User: The target is cytochrome c553 from Pseudomonadota, possibly just one domain of it.

Target sequence: MNLNTSKMAILVIAFLAGGPLQAEESLAIRNCTWCHGSSAQGLSTAPRLAGQRDQYIQNQLLSFSEHLRDNPLSQQYMWPATAHLSPQAAHDLSAYFSALPPVPANDGDPELAAAGRAIYDEGIADSDVSACVVCHGPNAEGVRGIPRLGGLSYPYLKRRLEQWGEGFHAAAAPMPQIAGRLSPNQIDALASYLSFIGYESLE

Starting binder: MARYIIKKLSEKEKKEIIKEYWKAYKKKFTNLDEETFEAMIYMSLKIKLGNALYQFAKAILGVPEKELKKYFKEVK

What is the site like?

Model: It combines helices and loops. The target offers nonpolar surface at Val133, Val134, Cys135, Pro138, Ile146, Pro174 and Ile178, and charges at Glu122, Asp128 and Arg144. All structures and binding outcomes here are computed predictions, not measurements. Every edit is to the binder, and each design is compared with the incumbent, the best so far.

User: What do L53E and F56Y, in helix 3, do to the starting binder?

Model: That design is predicted to bind worse. Position 53 only grazes the target's Val134, as leucine or glutamate. Tyr56 keeps the phenylalanine's contact with Val134 and adds Cys135. Extra polarity beside a nonpolar patch may be costly, but the edits cannot be judged separately.

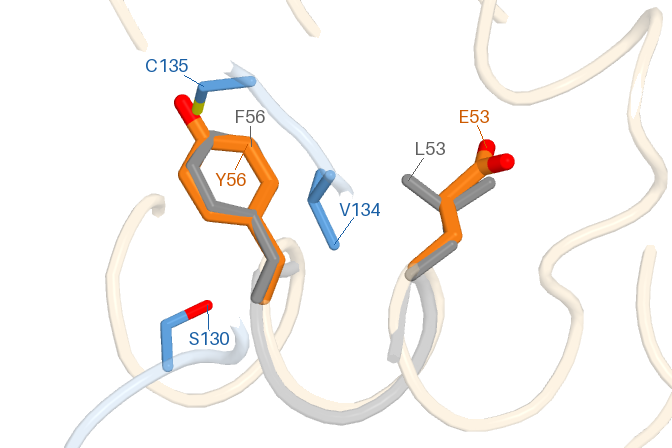
L53E and F56Y near the target's Ser130, Val134 and Cys135, with old side chains gray, new ones orange and target residues blue. Dashes in these pictures mark polar contacts in a single prediction; the text goes by what most predictions agree on, which may be fewer bonds.

User: How about L32F in the loop and E35D in helix 2?

Model: Predicted affinity is lower. Phe32 rests against the target's Ile146, as leucine does. Glu35 lies along the target's Arg144 and forms a salt bridge with it, whereas Asp35 hardly reaches it. Aspartate has the same charge but is one carbon shorter, so length probably matters.

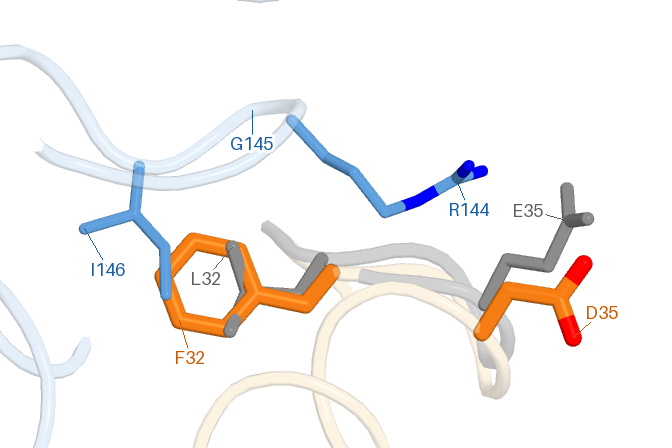
L32F and E35D beside the target's Arg144, Gly145 and Ile146.

User: And S44R with I47T, both in helix 2?

Model: The pair ranks worse. Arg44 gains a hydrogen bond to the backbone of the target's Val134, which serine only brushes. The smaller Thr47, however, loses isoleucine's contact with the target's Pro138, and the binder's Glu35 loses its salt bridge. These losses may outweigh the gain.

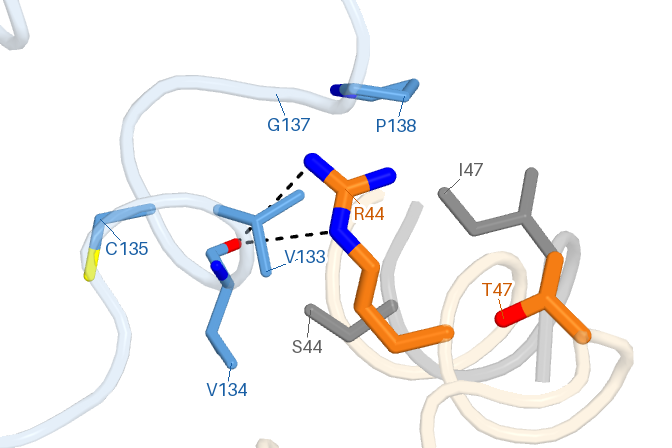
S44R and I47T near the target's Val134, Gly137 and Pro138.

User: What happens with M1S and I47K?

Model: This design is predicted to bind better and becomes the incumbent. Neither residue at the N-terminus steadily touches the target. Lys47 keeps the Pro138 contact, plausibly through its long hydrocarbon stem. Elsewhere, the binder's Thr30 settles against the target's Ala171 and Ala172 and forms a backbone hydrogen bond with Ala173, replacing the Ala173 contacts of Phe29 and Asn31. That shift may help, though the contacts do not explain how it arises.

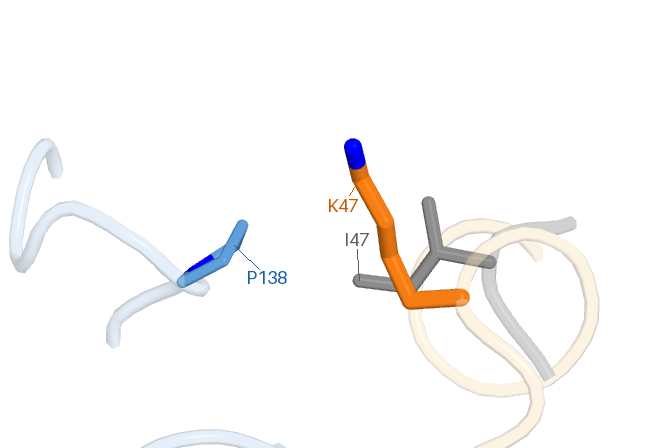
I47K beside the target's Pro138.

User: What about E35W and I60V?

Model: Predicted affinity is much lower. Trp35 still lies against the target's Arg144 but cannot form a salt bridge. In helix 3, Ile60 nestles among the target's Ser130, Pro174 and Ile178, while the shorter valine only skims Ser130. Thr30 also loses its new contacts, so several losses could contribute.

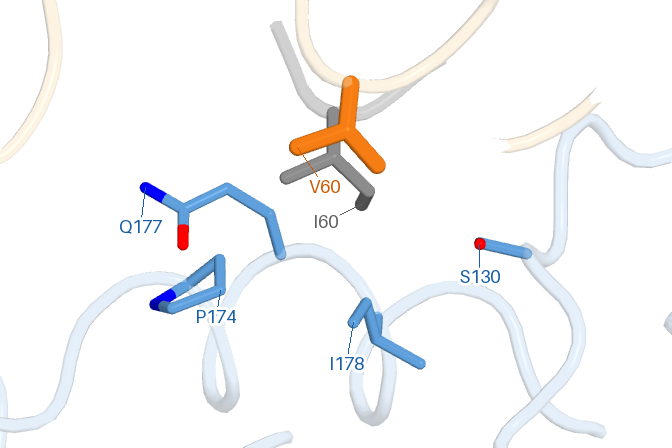
I60V among the target's Ser130, Pro174, Gln177 and Ile178.

User: How do M40R and M43F in helix 2 fare?

Model: They rank far worse. In the incumbent, Met40 touches the target's Cys135, and Met43 covers Gly137 and Pro138. A charge and a rigid ring may fit poorly where flexible, nonpolar chains sit, but the new complex is too uncertain to say where either goes.

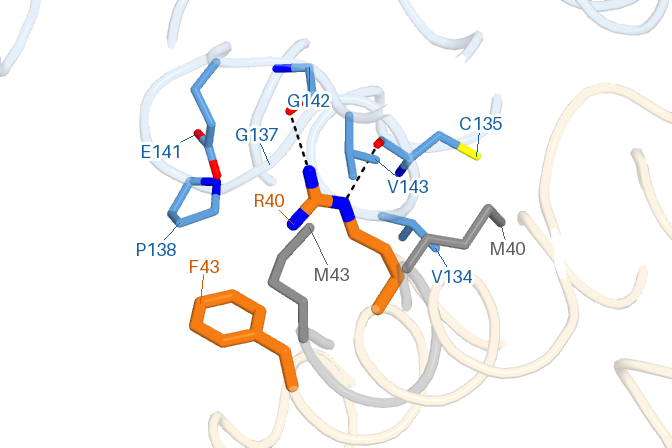
M40R and M43F near the target's Cys135, Gly137 and Pro138.

User: Take E35Q with A52L.

Model: This design is inferior by the score. Gln35 trades the Arg144 salt bridge for a hydrogen bond. In helix 3, Leu52 presses against the target's Ala131 and Val134, which alanine only grazes. Meanwhile, the binder's Arg3 loses its salt bridge to the target's Glu122, and Thr30 leaves Ala171 and Ala172. The added bulk apparently fails to compensate.

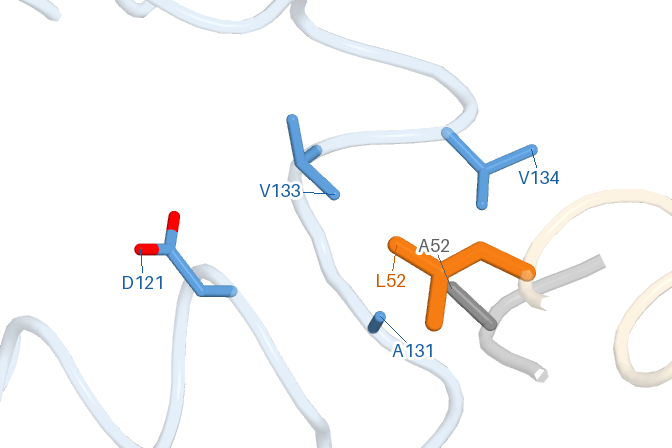
A52L near the target's Asp121, Ala131, Val133 and Val134.

User: What of the loop edits F29V and L49F?

Model: Together they are predicted to be strongly deleterious. Val29 still touches the target's Pro174, though it offers less surface than phenylalanine. Phe49 keeps leucine's contact with Val133 and adds Pro138. Thr30 loses its hold on the target's alanine loop, but the contacts do not fully explain so large a drop.

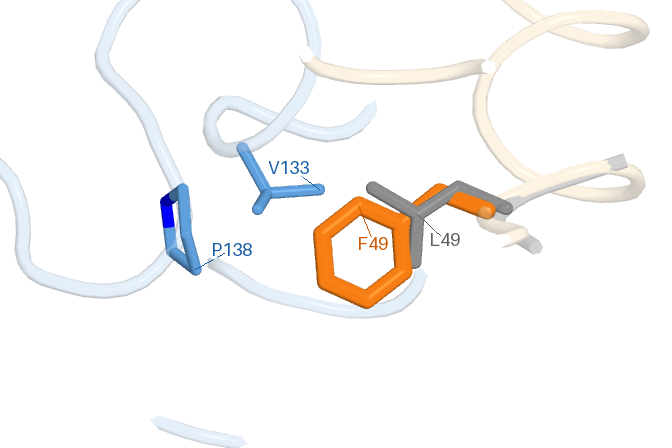
L49F beside the target's Val133 and Pro138.

User: And D33Q with F56M?

Model: That design is predicted to bind far worse. Asp33, in the loop, forms its own salt bridge with the target's Arg144, while neutral Gln33 makes no lasting contact. Phe56 touches both Val134 and Cys135 in the incumbent, but methionine keeps only Val134. Thr30's contacts go too. Both the lost charge and the lost ring may matter.

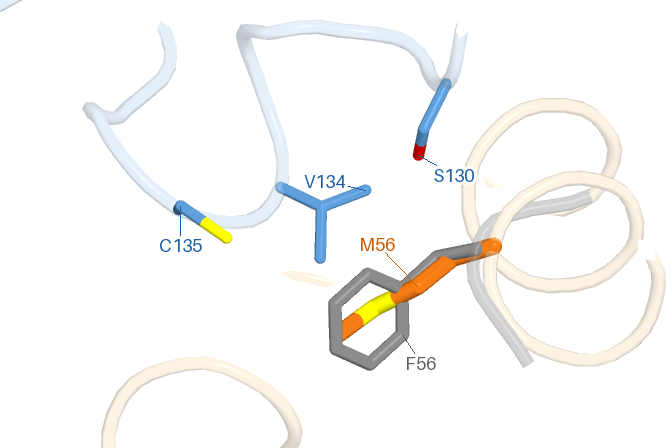
F56M near the target's Ser130, Val134 and Cys135.

User: How does F29W do alongside E35D?

Model: It ranks worse. The larger Trp29 keeps the target's Pro174 and adds Ala173, but neighboring Thr30 loses its contacts. Asp35 makes a hydrogen bond to Arg144 involving the backbone, in place of glutamate's salt bridge, again suggesting that aspartate is too short.

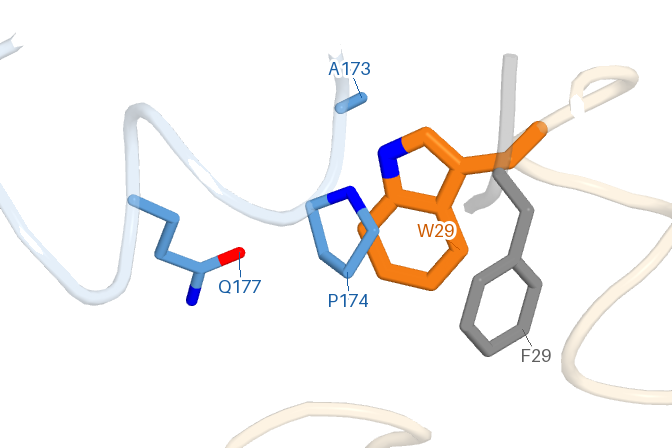
F29W beside the target's Ala173, Pro174 and Gln177.

User: What comes of D33F and L49M?

Model: Predicted affinity falls sharply. Phe33 gives up the Arg144 salt bridge and only brushes the target's Gln55. Met49 touches Val133, as leucine does, and Thr30 again slips off the alanine loop. As with D33Q, the missing negative charge is a plausible cause, though neither design isolates it.

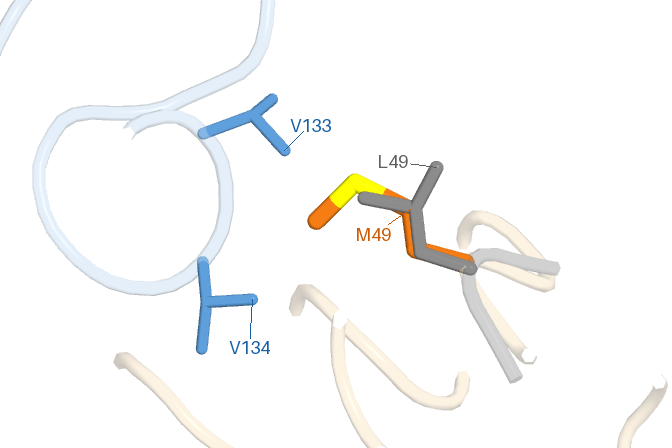
L49M beside the target's Val133 and Val134.

User: What about F56Q and I60L?

Model: The result is far inferior by the score. Gln56 hydrogen-bonds to the target's Ser130 and keeps Val134, but loses Cys135. Leu60 leaves Pro174 and Ile178 and only grazes Ser130, and Thr30's contacts disappear. Leucine is as large as isoleucine but branches differently, so this spot seems to need a particular shape.

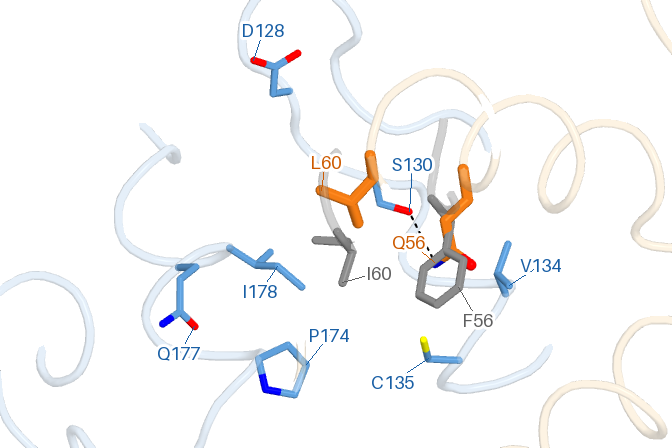
F56Q and I60L near the target's Ser130, Val134, Cys135, Pro174 and Ile178.

User: And Q55Y with A59I, in helix 3?

Model: The pair is predicted to be beneficial, and both edits enter the incumbent. Tyr55 lies against the target's Ala125, which glutamine scarcely reaches. Ala59 has a hydrogen bond to the target's Gln177 involving the backbone, whereas Ile59 leans on Asp128. The larger side chains probably cover more of this target loop, although neither can take sole credit.

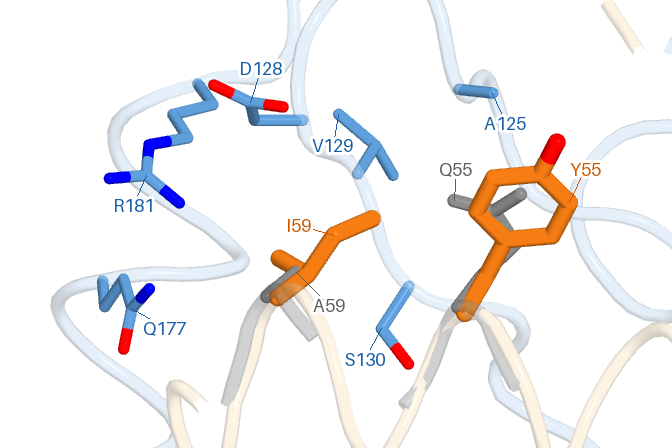
Q55Y and A59I near the target's Ala125, Asp128 and Gln177.

User: What do E35Q and I59P do?

Model: They rank far worse. Glu35 meets the target's Arg144 and Ile59 meets Asp128 in the incumbent, but this design has no reliably predicted placement. Glutamine removes a charge, and proline, lacking a backbone NH, may disrupt helix 3.

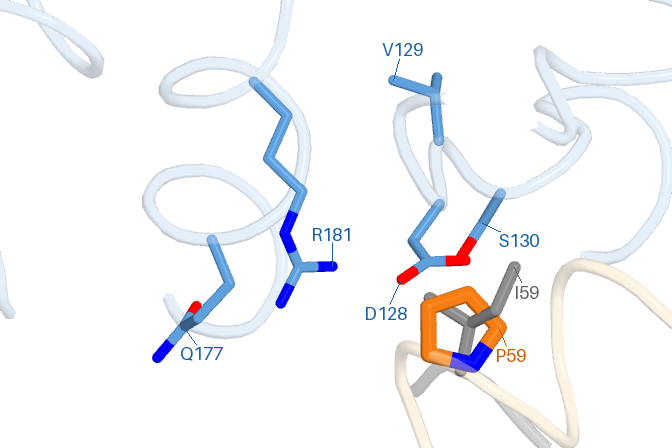
I59P near the target's Asp128, Ser130 and Gln177.

User: How about L32F with I59R?

Model: This design is predicted to bind worse. Phe32 keeps the Ile146 contact, and Arg59 stays against the target's Asp128 while adding a salt bridge. But Glu35 loses its bridge to Arg144, Met43 leaves Pro138, and Tyr55 leaves Ala125. The new charge pair seems not to repay these losses.

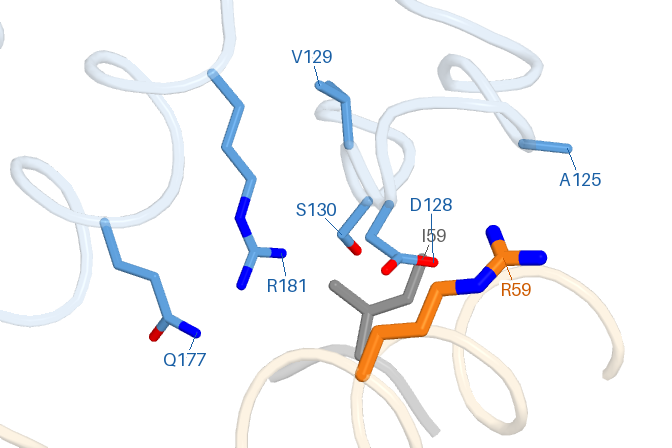
I59R near the target's Ala125, Asp128 and Gln177.

User: Which design is best overall?

Model: The one carrying M1S, I47K, Q55Y and A59I. It ranks far better than the start, and its interface is predicted with confidence.

Final binder: SARYIIKKLSEKEKKEIIKEYWKAYKKKFTNLDEETFEAMIYMSLKKKLGNALYYFAKIILGVPEKELKKYFKEVK

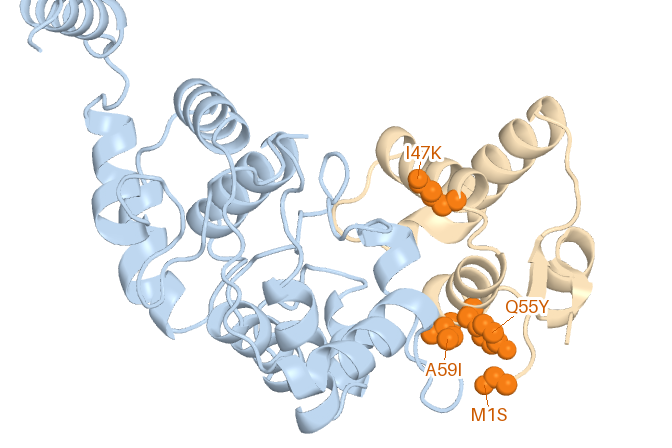
The final complex, with the target pale blue, the binder pale orange and side chains that differ from the start as orange spheres.

User: What does this target want from a binder?

Model: The predictions favor nonpolar packing flanked by charge pairs. The target's Arg144 suits aspartate at binder position 33 and glutamate at 35, with Thr36 adding a hydrogen bond. Its Glu122 pairs with the binder's Arg3 and Asn51.

For packing, they favor the binder's Met40 and Phe56 against Val134 and Cys135, Met43 and Lys47 against Pro138, Leu49 against Val133, and Leu32 against Ile146. The binder's Phe29 and Ile60 meet Pro174, and Thr30 follows the alanine loop. Larger side chains, Tyr55 and Ile59, suit the target's Ala125 and Asp128.

They disfavor shortening or neutralizing the acids facing Arg144, reshaping Ile60, replacing Phe56 or the methionine pair, and putting proline in helix 3. A new hydrogen bond or salt bridge is no sure gain when existing contacts are lost. Since all edits come in pairs, these preferences for single positions remain inferences.